User: What surface does this nanobody cover on its target, uracil-DNA glycosylase from Streptosporangiaceae?

Target, possibly a single domain: MLRDPNICDACARLRLRRNREAATSLDLWIPHCEAFPDRVPDEIFLGGFDHRAAYPGDGGIRFAPREGAEDALRLYEERIGAV

Starting binder: QVQLVESGGGLVQPGGSLRLSCAASGRTFLGYTNLVLAWFRQAPGQGLEAVATIPRIQPDTYYADSVKGRFTISRDNSKNTLYLQMNSLRAEDTAVYYCAAFRPLTRLDSYWGQGTLVTVSS

Here is the predicted structure of the unmutated complex.
Amino acid sequence: MLRDPNICDACARLRLRRNREAATSLDLWIPHCEAFPDRVPDEIFLGGFDHRAAYPGDGGIRFAPREGAEDALRLYEERIGAV
Amino acid sequence: QVQLVESGGGLVQPGGSLRLSCAASGRTFLGYTNLVLAWFRQAPGQGLEAVATIPRIQPDTYYADSVKGRFTISRDNSKNTLYLQMNSLRAEDTAVYYCAAFRPLTRLDSYWGQGTLVTVSS
């Protein structure tokens, strides 16, 4: 079972930037935020690390819930709790 | 789950216009806001080409060089609908056009419509 939501789905800090050096359509948009101005680490964005916990290099900046993200958080919690 | 349904394809003369629509539904689509919305196309004998993309959470856009200035991607979040306005159509634009939604950097959790045919011919 793939982990559909990552915690960044519900984060107020998430932004996407254009990747001018994209090799494929998948690389056109790069996730970044205040904690990781260049790129959110793959362990967080793709690998399921829950950034409510500290991650090296985040400067103490962690997940902050986005207004209106209640459904995204609920879906996330359902997925990480499914065992 | 996500359901994407395209409409608006058809036959049009060179220089003409069409507007494609993609209606999105499903609890997963409503809850996941970091998705990138996209139109892809596939011409006969060709691979898939990303025509235009727009993040769900931002107004920024991407266009393939072949369509810049002629095509406009837009979305109406209140209707969960993605649009592609195609102007100044050329024979080379003939293709099946697919609506898609995906998370950046991965095809995991990607969602695709069934496609709508656009034919540009005299």
């Amino acid at each position: 079972m793939l982990r559909d939501p990552n915690i960044c789905d519900a984060c107020a800090r998430l932004r996407l930037r254009r990747n001018r050096e994209a090799a494929t359509s998948l690389d056109l948009w790069i996730p970044h935020c205040e904690a990781f101005p260049d790129r959110v680490p793959d362990e967080i964005f793709l690998g399921g690390f829950d950034h409510r916990a500290a991650y090296p290099g985040d400067g103490g900046i962690r997940f902050a819930p986005r207004e209106g993200a209640e459904d995204a958080l609920r879906l996330y919690e359902e997925r990480i709790g499914a065992v | 789950q996500v359901q994407l349904v395209e409409s608006g394809g058809g036959l049009v003369q060179p220089g003409g216009s069409l507007r494609l629509s993609c209606a999105a539904s499903g609890r997963t689509f409503l809850g996941y806001t970091n998705l990138v919305l996209a139109w892809f196309r596939q011409a006969p004998g060709q691979g898939l080409e990303a025509v235009a993309t727009i993040p769900r959470i931002q107004p920024d856009t991407y266009y393939a060089d072949s369509v810049k200035g002629r095509f406009t991607i837009s979305r109406d979040n209140s209707k969960n609908t993605l649009y592609l306005q195609m102007n100044s159509l050329r024979a080379e634009d003939t293709a099946v056009y697919y609506c898609a939604a995906f998370r950046p950097l991965t095809r995991l959790d990607s969602y695709w419509g069934q496609g709508t045919l656009v034919t540009v011919s005299s």

Model: It covers a hydrophobic patch formed by the target's Leu16, Trp29 and Phe45, extending past Asp9 to the N-terminal loop. All structures and binding outcomes here are computed, not measured. Numbering runs sequentially along each chain, and each variant is compared with the template, the best design so far.

User: Does D109H make the binder less effective?

Model: No, it is predicted to be about equally effective, so the template stands. Histidine in CDR3 replaces a negative charge near the target's Asp4 and rests against that residue. Relieving the repulsion apparently gains little.

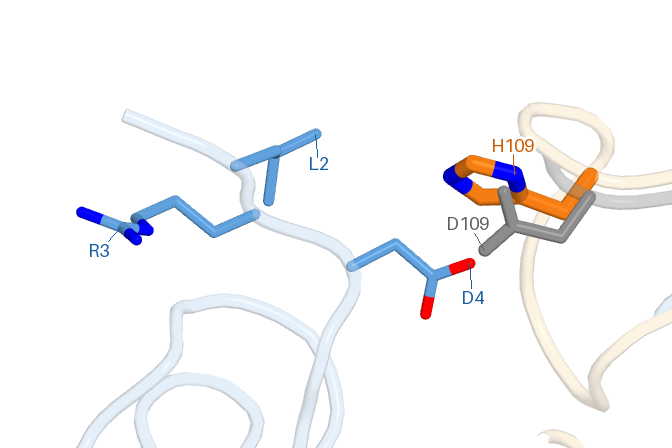
D109H near target Arg3 and Asp4, with the old side chain gray, the new one orange and target residues blue. Dashes in these pictures mark polar contacts in a single prediction; a bond that most other predictions lack is treated as absent in the text.

User: P104W: keep or toss?

Model: Toss; predicted binding worsens greatly. The CDR3 proline nestles against the target's Leu16 and Phe45, whereas the variant has no reliable placement. Tryptophan is probably too bulky here.

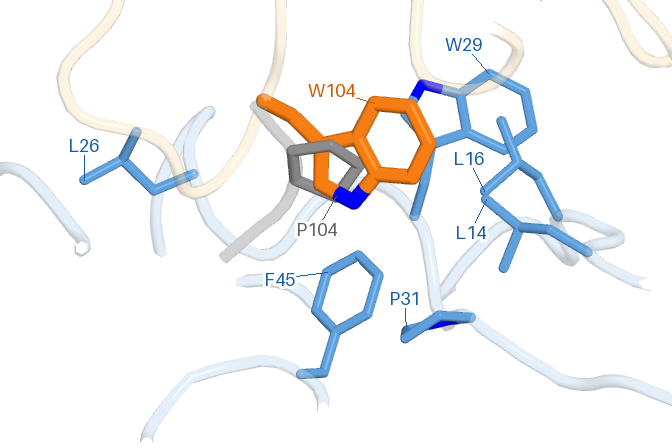
P104W among target Leu16, Trp29 and Phe45.

User: Is V36W a help, a hindrance or neither?

Model: A major hindrance, by prediction. This CDR1 valine lies against the target's Trp29. With tryptophan, no convincing binding arrangement emerges, suggesting that a second large ring cannot fit.

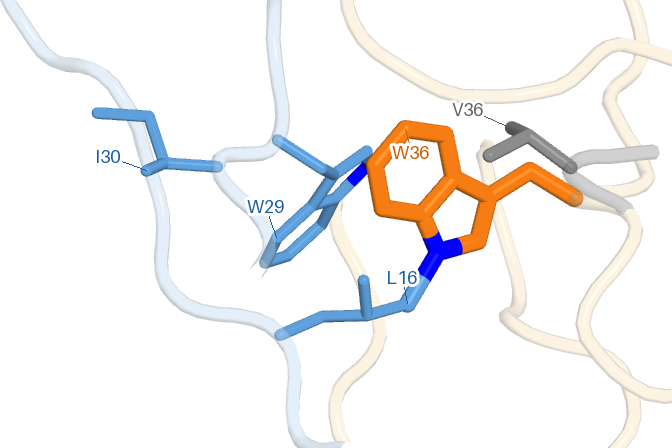
V36W beside target Leu16 and Trp29.

User: Does T53I weaken binding?

Model: Yes, modelled binding is weaker. The CDR2 threonine hydrogen-bonds to the target's Trp29, while isoleucine, lacking a hydroxyl, can only lean on it. The binder's Thr33 also loses a bond to the target's Asp9 backbone. Added packing seems poor compensation.

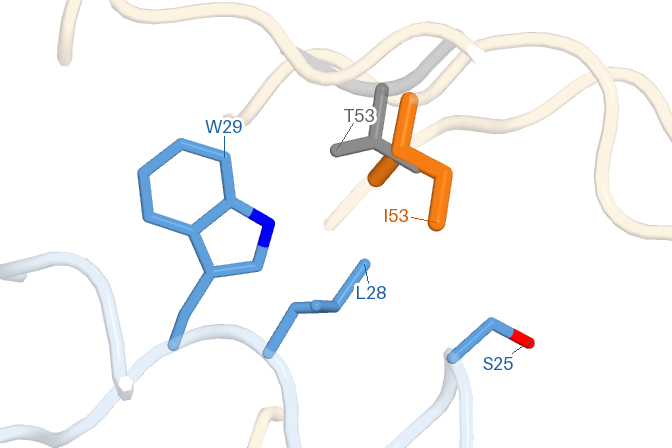
T53I beside target Leu28 and Trp29.

User: Keep or toss N34S?

Model: Keep; predicted binding improves, making this the template. The CDR1 asparagine hydrogen-bonds to the target's Asp9 and touches its Leu14. Serine bonds to Asp9 through both side chain and backbone, and meets the target's Phe45. Its smaller size may let the loop settle better, although the binder's Thr33 loses a bond to target Arg66.

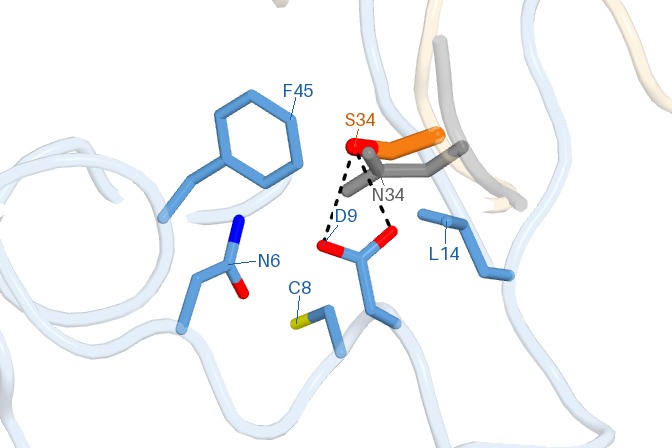
N34S with target Asp9, Leu14 and Phe45.

User: Your verdict on R103Y?

Model: Neither help nor hindrance in the predictions, so arginine stays. In the template, this CDR3 residue forms a salt bridge with the target's Asp9 but sits near its positive Arg79. Tyrosine instead hydrogen-bonds to the target's Arg3, and the gains and losses may cancel.

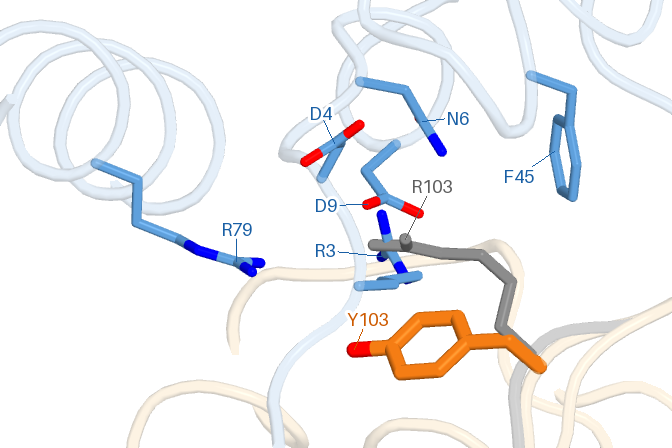
R103Y with target Arg3, Asp9 and Arg79.

User: Does Y111E render the binder less effective?

Model: No, it is computed to be more effective and becomes the template. The CDR3 tyrosine hydrogen-bonds to the target's Arg3, whereas glutamate touches the target's Leu2 and bonds to its backbone. The binder's Val2 and Tyr32 also reach Leu2, so a better hold on the N-terminus may explain the gain.

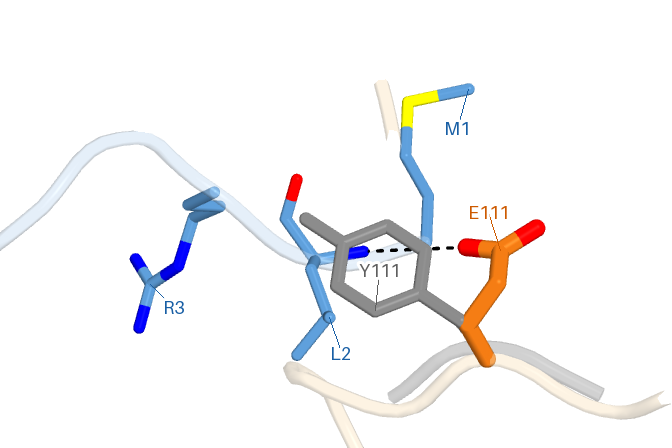
Y111E beside target Met1, Leu2 and Arg3.

User: G31L/Y32R: keep or toss?

Model: Keep; expected binding improves, and both CDR1 replacements enter the template. Where glycine only grazes the target, leucine lies against the helix bearing Asp71, Ala72 and Leu75. Arginine retains tyrosine's bond to the target's Arg3 backbone and adds a salt bridge with its Asp9. Since they arrive together, neither earns the credit alone.

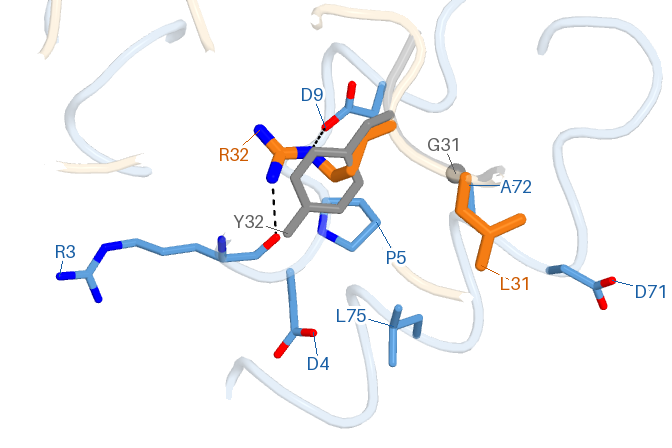
G31L/Y32R with target Arg3, Asp9, Asp71, Ala72 and Leu75.

User: Does F29R help, hinder or neither?

Model: It greatly hinders predicted binding. The CDR1 phenylalanine only brushes the target's Leu2, and arginine finds no steady partner. The binder shifts, taking its Leu31 off the target's Asp71 and Ala72. Phenylalanine may be supporting the loop's shape.

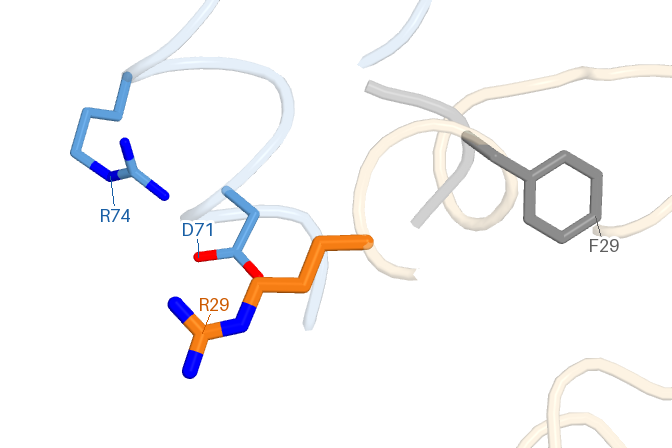
F29R near target Asp71 and Arg74, with the old binder overlaid on the new pose.

User: Is the binder less effective with P55L?

Model: Yes, far less, as modelled. Both residues touch the target's Leu16 and Trp29, but with leucine the binder moves, and its Leu31 again loses helix contacts. Proline's compact, rigid ring probably keeps CDR2 seated.

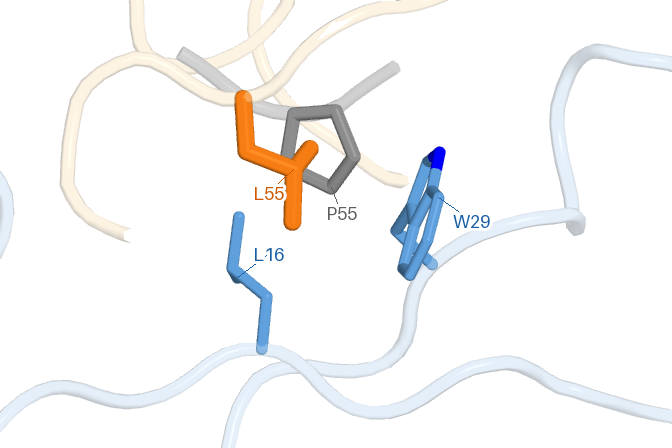
P55L against target Leu16 and Trp29.

User: Should R32L be kept or tossed?

Model: Either; predicted binding is about the same, and the template retains arginine. Leucine gives up the salt bridge to the target's Asp9 and rests on its Leu2 and Pro5. The binder's Arg103 takes over that bridge, which may compensate.

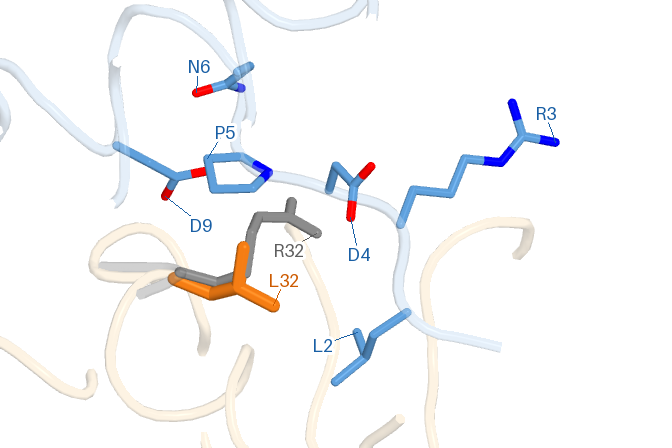
R32L with target Leu2, Pro5 and Asp9.

User: What is the verdict on L108K/D109I?

Model: A hindrance to computed binding. Both original CDR3 residues hydrogen-bond with the target's Arg3. Afterwards, isoleucine contacts the target's Leu26 and lysine merely skims it. Loosening the N-terminal hold may be the cost, though neither replacement can be blamed separately.

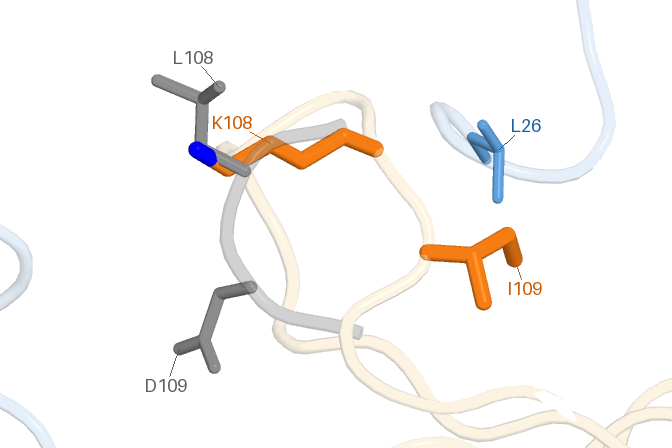
L108K/D109I near target Leu26, with the old binder overlaid on the new pose.

User: Does V36S reduce binding?

Model: Yes, sharply, in the prediction. Serine trades valine's packing against the target's Trp29 for a hydrogen bond to it. As tryptophan also fares badly, this position seems to need a side chain both compact and hydrophobic.

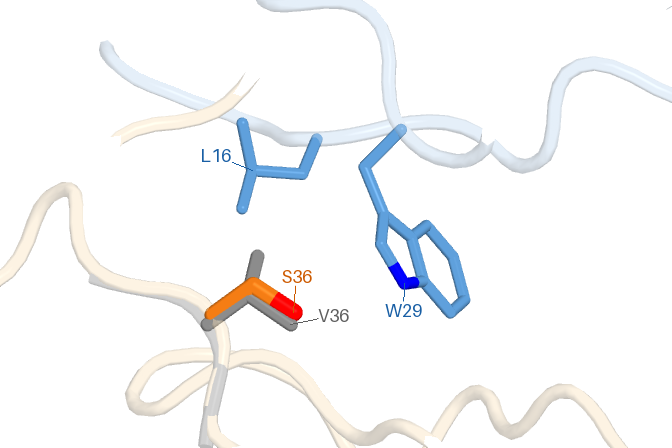
V36S beside target Leu16 and Trp29.

User: T33H: keep or toss?

Model: Toss; modelled binding is much worse. The CDR1 threonine hydrogen-bonds with the target's Asp9 and touches its Arg66. Histidine hardly reaches Asp9, and the binder's neighboring Arg32 loses contacts too. The larger ring probably unseats this stretch.

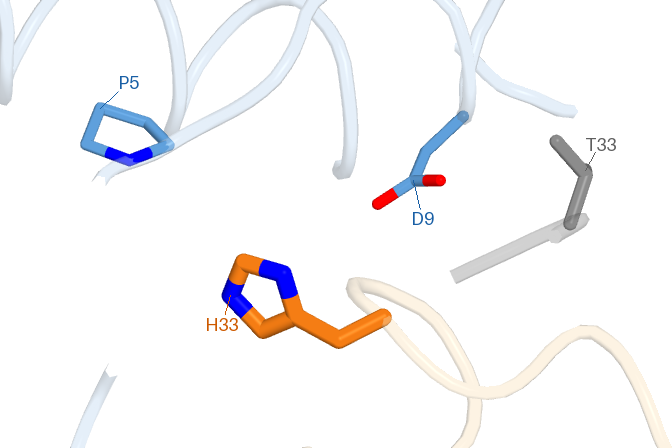
T33H near target Pro5 and Asp9, with the old binder overlaid on the new pose.

User: Is L35I/I57L a help, a hindrance or neither?

Model: A predicted hindrance. Binder position 35 still touches the target's Leu2, but position 57 leaves the target's Leu14 and only grazes its Arg66. Side-chain branching may matter, but the two effects cannot be separated.

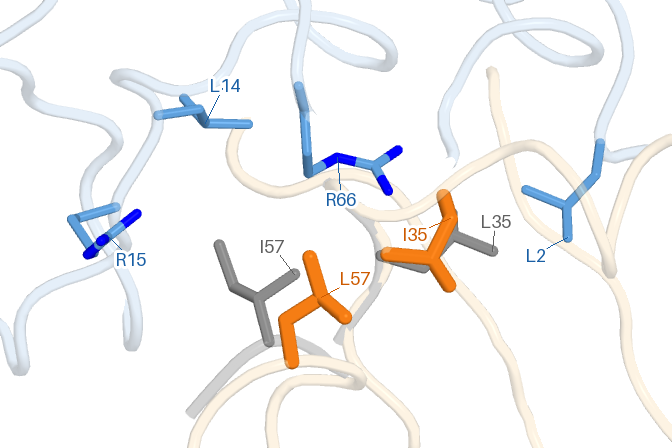
L35I/I57L with target Leu2, Leu14 and Arg66.

User: Does S110Y make the binder less effective?

Model: Yes, expected binding falls. Both serine and tyrosine pair their backbone with the target's Met1 and Leu2, and the variant even gains contacts elsewhere. The contacts do not explain this result.

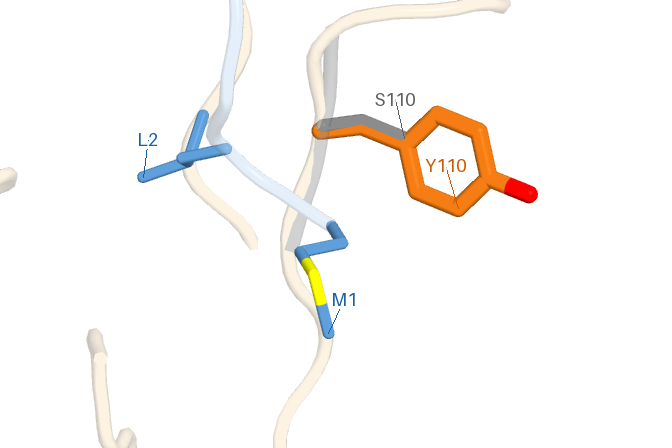
S110Y beside target Met1 and Leu2.

User: Which design comes out best?

Model: The one carrying G31L/Y32R/N34S/Y111E. It is predicted to bind far better than the start, with a confidently modelled interface.

Final binder: QVQLVESGGGLVQPGGSLRLSCAASGRTFLLRTSLVLAWFRQAPGQGLEAVATIPRIQPDTYYADSVKGRFTISRDNSKNTLYLQMNSLRAEDTAVYYCAAFRPLTRLDSEWGQGTLVTVSS

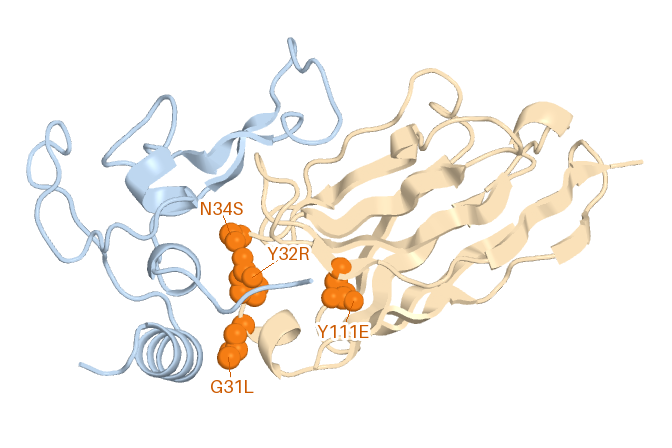
The final complex, with the target pale blue, the binder pale orange and the side chains that differ from the start as orange spheres.

User: What does this target want from a binder?

Model: Around the target's Leu16, Trp29 and Phe45, the predictions favor compact nonpolar binder residues, namely Val36, Pro55 and Pro104, with Thr53 supplying a hydrogen bond. At the target's Asp9, they favor small hydrogen-bonding residues, the binder's Thr33 and Ser34. They also favor the binder's Glu111 at the target's N-terminus, and its Leu31 against the helix, accompanied by either arginine or leucine at position 32.

They disfavor large rings at binder positions 33, 36, 104 and 110, serine at 36, and replacements that pull CDR3 away from the target's Arg3. They also favor keeping the binder's Phe29, which may support the interface while scarcely touching the target.